Side-chain substitutions in a minibinder against a Chitinophaga DUF306 protein

The target was a DUF306 domain-containing protein from Chitinophaga.

Target sequence: MFIRLTALAMVLLANTCNQKAVKQDIASIQSKRWALTTMNGAKQEKSPIWMEFDPATHRFNGNGGCNKVSGEYQLEGSEITFGKVISTRMACIDPQGNERESAFLRMLSDRTYTVKFEDQLLQFRDSGRVAMSFTGFKKVASAK

Starting binder sequence: DKAEIYAEKIAILEEMKSRAMRRLNYYRRNGGGSPEEIRRLEREIKRVQKLWYYYFDELLKEQQ

Folding the sequences together gives this model.
Amino acid sequence: MFIRLTALAMVLLANTCNQKAVKQDIASIQSKRWALTTMNGAKQEKSPIWMEFDPATHRFNGNGGCNKVSGEYQLEGSEITFGKVISTRMACIDPQGNERESAFLRMLSDRTYTVKFEDQLLQFRDSGRVAMSFTGFKKVASAK
Amino acid sequence: DKAEIYAEKIAILEEMKSRAMRRLNYYRRNGGGSPEEIRRLEREIKRVQKLWYYYFDELLKEQQ
Repeated sequence: MFIRLTALAMVLLANTCNQKAVKQDIASIQSKRWALTTMNGAKQEKSPIWMEFDPATHRFNGNGGCNKVSGEYQLEGSEITFGKVISTRMACIDPQGNERESAFLRMLSDRTYTVKFEDQLLQFRDSGRVAMSFTGFKKVASAK
Repeated sequence: DKAEIYAEKIAILEEMKSRAMRRLNYYRRNGGGSPEEIRRLEREIKRVQKLWYYYFDELLKEQQ
């Protein structure tokens, strides 16, 4: 009658395999630069917005289009949580840039997302919806 | 390696944009820039951004 409850112990073994996949996903997130591809369902064609995640400091850095941005993040399991976002305070050349940057910062500060990986796309999901997606590429070396 | 070259180009362009943006915002804050210099900076930023997209697209192609 309760043999199916011992099958829940087999779910714990599946959780071990899931933990390995999650650890690989975390390492992948922290090894690349992530360029914003969609935000709230809208394509971000030719957007200069990007993020990188430093595992040593638990801080991210990036660009909101016009300004450098940074803050704390926690990546545990399949969830990412952002602390307060800090940015420089330069006005963009165009009004669309200002609006896009402001929206991006609001979607990060003090927010938690479910992380999903599909091919080279990194997705931050809120309640099952894709809030933001990113395309990954090789981290860019700093100019000397 | 093409991907490394493109990544280096992107880094240079990001620094060029950052420098131009800082100078433009200094003038906006404090005055002192001629209209010609301000327009030159705006054109430079736009040109650099277009090149950034070009190398970004090329880098994505090399990493597929």

All structures and binding effects here were computed rather than measured, so they may be mistaken.

The first mutant changed Phe56 to Trp in the binder's second helix, and the modelled interaction got much weaker. Phe56 had rested against the target's Ala35 and Phe137, both on strands, whereas the mutant could not be placed reliably on the target. The larger indole ring probably did not fit there.

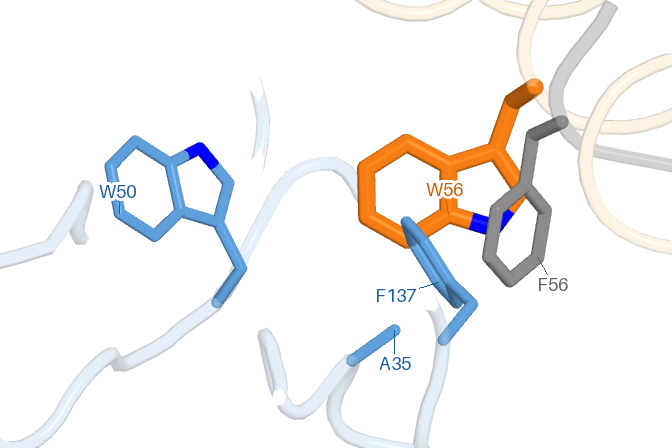
Phe56 to Trp near target Ala35, Trp50 and Phe137, with the old side chain gray, the new one orange and target residues blue. Here and below, any dashes link polar atoms that lie close in one sampled model; the description keeps to bonds found in a majority of the models.

Glu14 to Asp, in the first helix, came out far behind in the prediction. Glu14 had formed a salt bridge with target Arg33, and with Asp no convincing complex emerged. Asp keeps the charge but is one methylene shorter, which suggests that reach mattered.

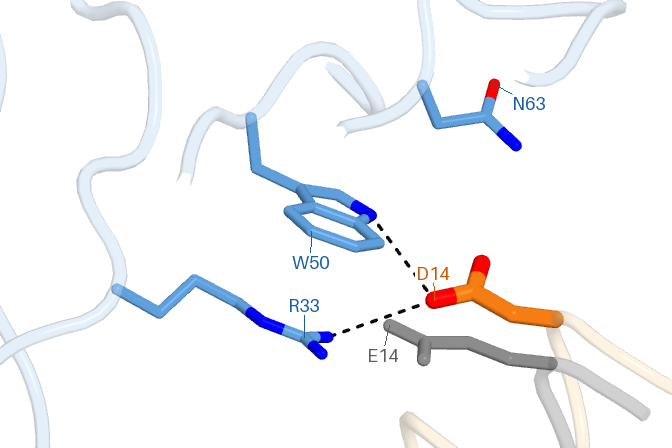
Glu14 to Asp beside target Arg33, Trp50 and Asn63.

For Met21 to Trp, also in the first helix, the predicted effect was strongly negative. The flexible methionine had lain against Met90 in a target loop. With a rigid, bulky ring in its place the binding mode became uncertain, plausibly through crowding.

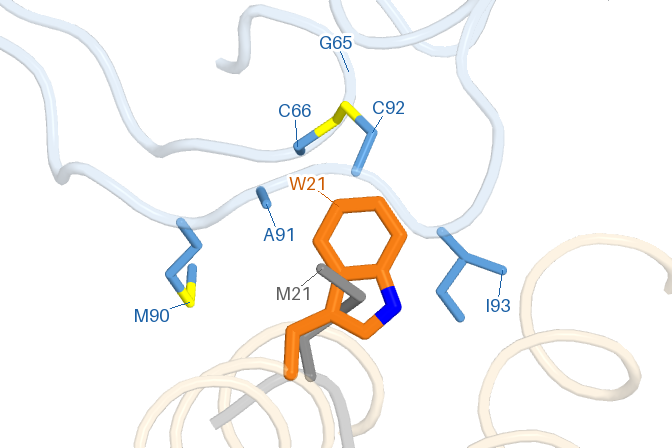
Met21 to Trp with target Gly65, Cys66 and Met90 through Ile93.

Changing Asp1 to Pro at the binder's N-terminus left the prediction about the same. Neither residue kept up any contact with the target, and the substitution was not retained.

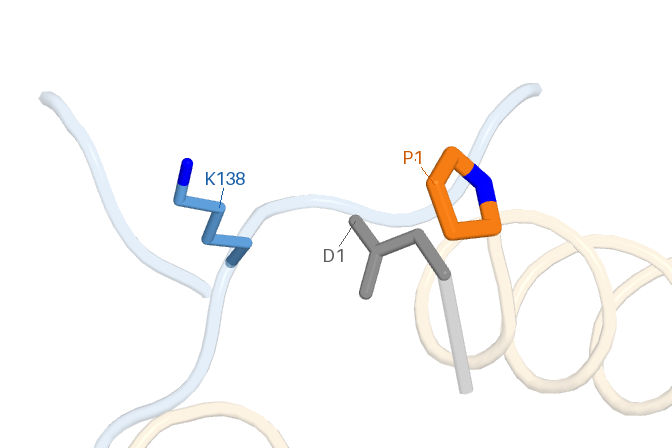
Asp1 to Pro, shown with target Lys138.

With Asn25 to Ile in the first helix, the modelled interaction became far weaker. Asn25 had touched target Met90 and hydrogen-bonded to the backbone of Ala91. The Ile side chain cannot make that bond, which may be why the mutant had no dependable placement.

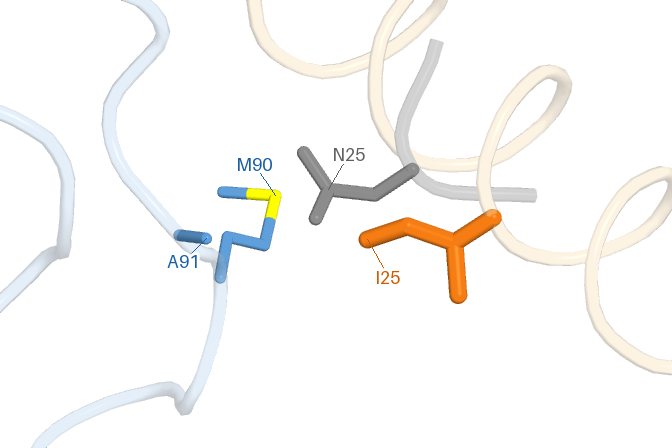
Asn25 to Ile next to target Met90 and Ala91.

Glu42 to Asp, in the second helix, came out behind in the prediction. Glu42 had only grazed target Ile93, yet shortening it left the complex uncertain. The contacts did not explain this result.

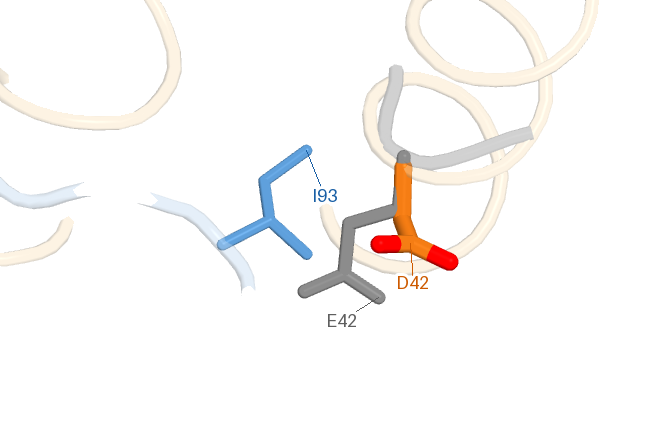
Glu42 to Asp near target Ile93.

The next mutant combined Glu14 to Ser with Leu60 to Met, and the predicted effect was large and negative. Ser could not replace the salt bridge to target Arg33, while Met altered a second-helix side chain that had sat against target Thr135. No reliable complex was found, and the two contributions could not be separated.

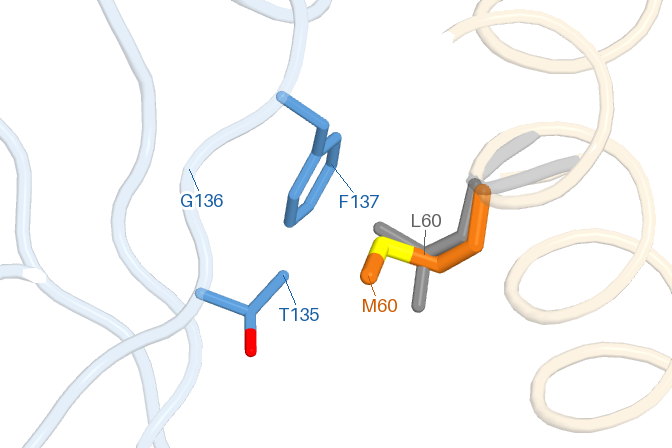
Leu60 to Met, overlaid on the earlier design's pose, with target Thr135, Gly136 and Phe137.

Pairing Glu4 to Tyr with Tyr53 to Lys made the modelled interaction much weaker. Glu4, in the first helix, had only brushed target Lys138. Tyr53, in the second, had leaned on target Lys46 and Ser47 and hydrogen-bonded to the Lys46 backbone. Trading that ring for a positive charge beside a lysine seems the likelier reason the binder found no clear position, though neither substitution was tested alone.

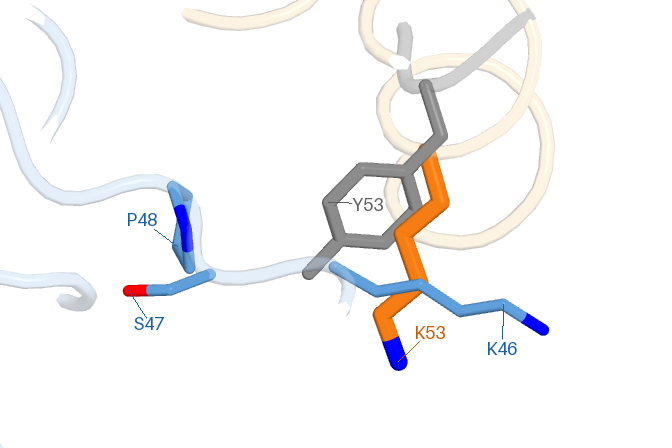
Tyr53 to Lys beside target Lys46, Ser47 and Pro48.

Glu14 to Leu together with Arg28 to Glu fell far behind in the prediction. These first-helix substitutions removed the charge that paired with target Arg33 and the hydrogen-bond donor to the backbone of target Ala91. Either loss could account for the poorly defined complex.

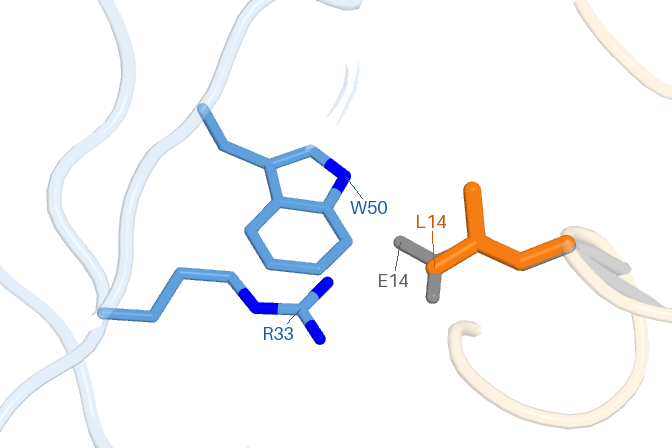
Glu14 to Leu, superimposed on the earlier design's pose, with target Arg33 and Trp50.

The predicted effect of Glu14 to Gln plus Tyr53 to Arg was strongly negative. Gln has the length of Glu but no charge to offer target Arg33, and Arg put a positive group where the ring had met target Lys46. Both may have contributed to the lack of a credible binding mode. The starting design remained the running best.

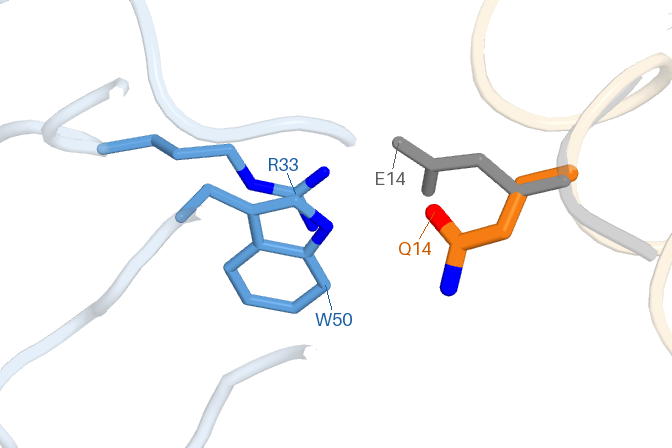
Glu14 to Gln, placed on the earlier design's pose, with target Arg33 and Trp50.

A mutant carrying Ala7 to Val and Tyr53 to Phe came out ahead in the prediction. In the first helix, Ala7 had hardly reached target Val140, and the larger Val settled against it. Phe53 gave up the hydrogen bond to the target's Lys46 backbone but kept its ring on Lys46 and Ser47 and added Pro48. That bond was apparently dispensable in this pairing, and better nonpolar contact at either site could explain the gain. Both substitutions entered the running best.

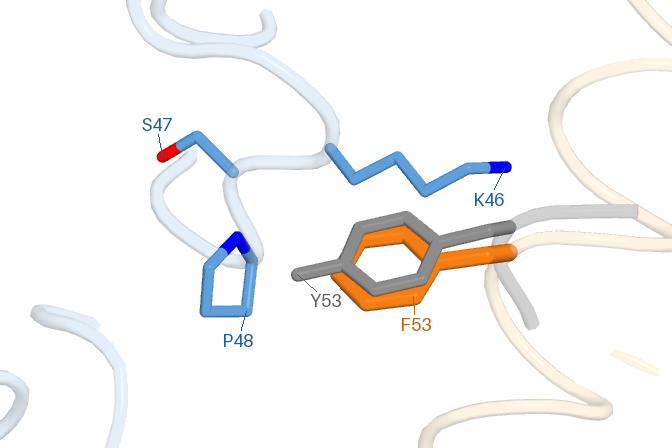
Tyr53 to Phe beside target Lys46, Ser47 and Pro48.

On that background, Ile45 to Arg with Leu60 to Glu greatly weakened the modelled interaction. The two second-helix residues had contacted target Ile93 and Thr135, respectively, and the mutant had no trustworthy fit. Charged groups are costly to shield from water, so one or both probably suited these packing sites poorly.

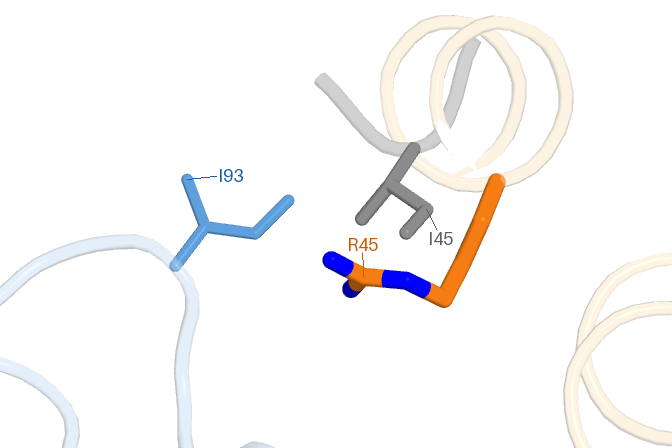
Ile45 to Arg near target Ile93.

Lys17 to Leu, combined with Asp57 to Trp, landed far behind the running best in the prediction. Lys17 in the first helix had hydrogen-bonded to the backbone of target Gly65, and Asp57 in the second had formed a salt bridge with target Lys46. Neither replacement held a lasting contact, and binder Gln63 also lost its hydrogen bond to the backbone of target Lys138. The pair seems to have surrendered polar interactions without gaining any packing.

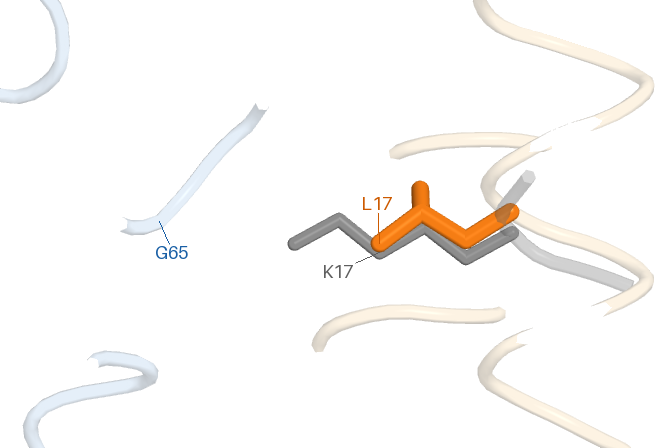
Lys17 to Leu near target Gly65.

When Phe56 was changed to Leu, the modelled interaction got much stronger. Leu stayed against target Phe137 but no longer contacted Ala35, while binder Trp52, a helical turn away, gained contact with target Trp50. Given the earlier result with Trp at position 56, a reasonable inference is that a smaller hydrophobic side chain let the second helix seat better. This mutant became the running best.

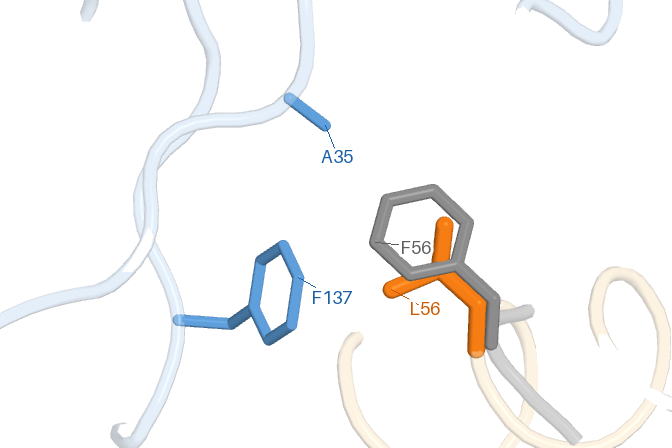
Phe56 to Leu with target Ala35 and Phe137.

Arg22 to Met, in the first helix, was essentially neutral in the prediction. It removed a positive charge close to target Lys68 and offered only a glancing contact with target Met90. Any relief of repulsion appeared too small to matter, and Arg22 stayed.

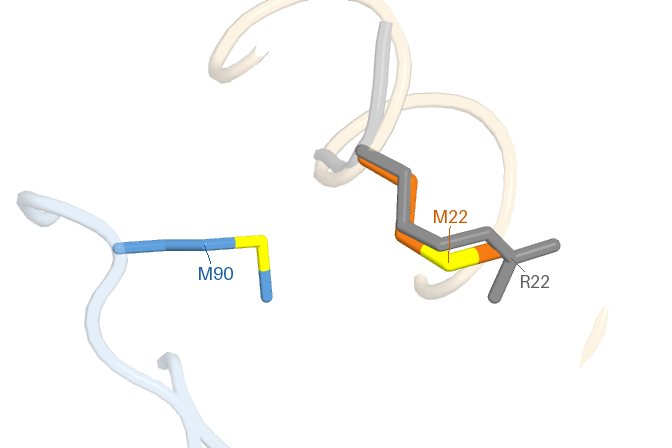
Arg22 to Met near target Met90.

For Met21 to Leu together with Gln49 to Asp, the predicted effect was positive. Leu21 kept the contact with target Met90 and added Cys66, while Asp49 in the second helix rested on target Pro48, which Gln had only skimmed. Nearby, binder Arg22 met target Met90, binder Asn25 regained its hydrogen bond to the Ala91 backbone, and binder Arg28 switched its backbone partner from target Ala91 to Cys92. Binder Ile10 and Leu60 lost contact with target Val140 and Phe137, respectively. A closer fit around the target's Met90 loop may have outweighed those losses, but neither substitution could be credited alone. Both were kept.

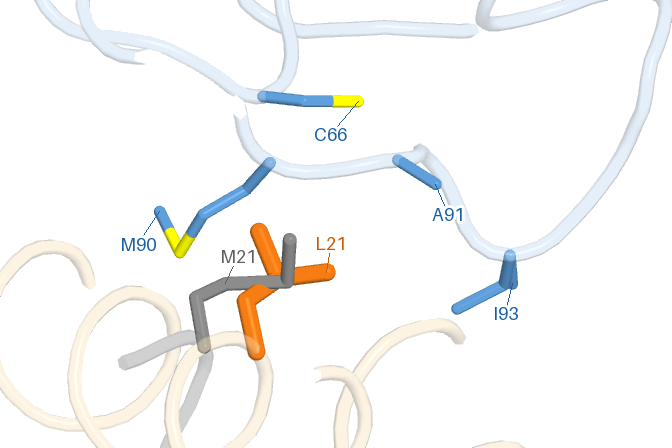
Met21 to Leu among target Cys66, Met90, Ala91 and Ile93.

That mutant was the best design overall and came out far ahead of the start in the prediction. It carried Ala7 to Val, Met21 to Leu, Gln49 to Asp, Tyr53 to Phe and Phe56 to Leu.

Final binder sequence: DKAEIYVEKIAILEEMKSRALRRLNYYRRNGGGSPEEIRRLEREIKRVDKLWFYYLDELLKEQQ

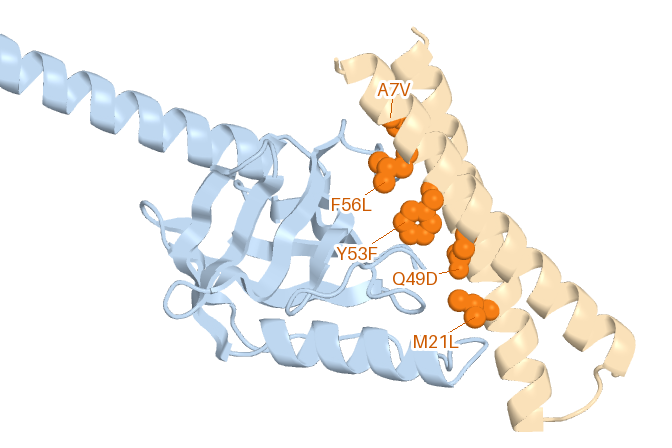
The whole final complex, with the target pale blue, the binder pale orange and side chains that differ from the start as orange spheres.

Along the binder's first helix, the predictions favored well-placed polar groups around modest hydrophobic ones. Glu14 paired with target Arg33 and, in the final complex, hydrogen-bonded to Trp50. Every mutant that replaced it fell far behind, although only Asp was tested alone. Binder Lys17, Asn25, Arg28 and Arg29 supplied hydrogen bonds to the target's loop backbone at Gly65, Ala91, Cys92 and Arg89, respectively. Binder Leu21 covered target Cys66 and Met90, Val7 met target Val140, and Glu4 formed a salt bridge with target Lys138.

Along the second helix, the predictions mostly favored nonpolar side chains of a suitable size: Ile45 against target Ile93, the rings of Trp52 and Phe53 around target Pro48, Leu56 and Leu59 against target Phe137, and Leu60 against target Thr135. Binder Asp49 also lay on Pro48, and Gln63 bonded to the target backbone at Gly136 and Lys138. Leu at position 56 was the one predicted gain traced to a single substitution. The predictions argued against Trp at binder positions 21 and 56, shortening Glu14 or Glu42, and Ile at 25. Less certainly, since the evidence came from paired substitutions, they also disfavored charged residues at 45, 53 and 60 and hydrophobic replacements for Lys17 and Asp57.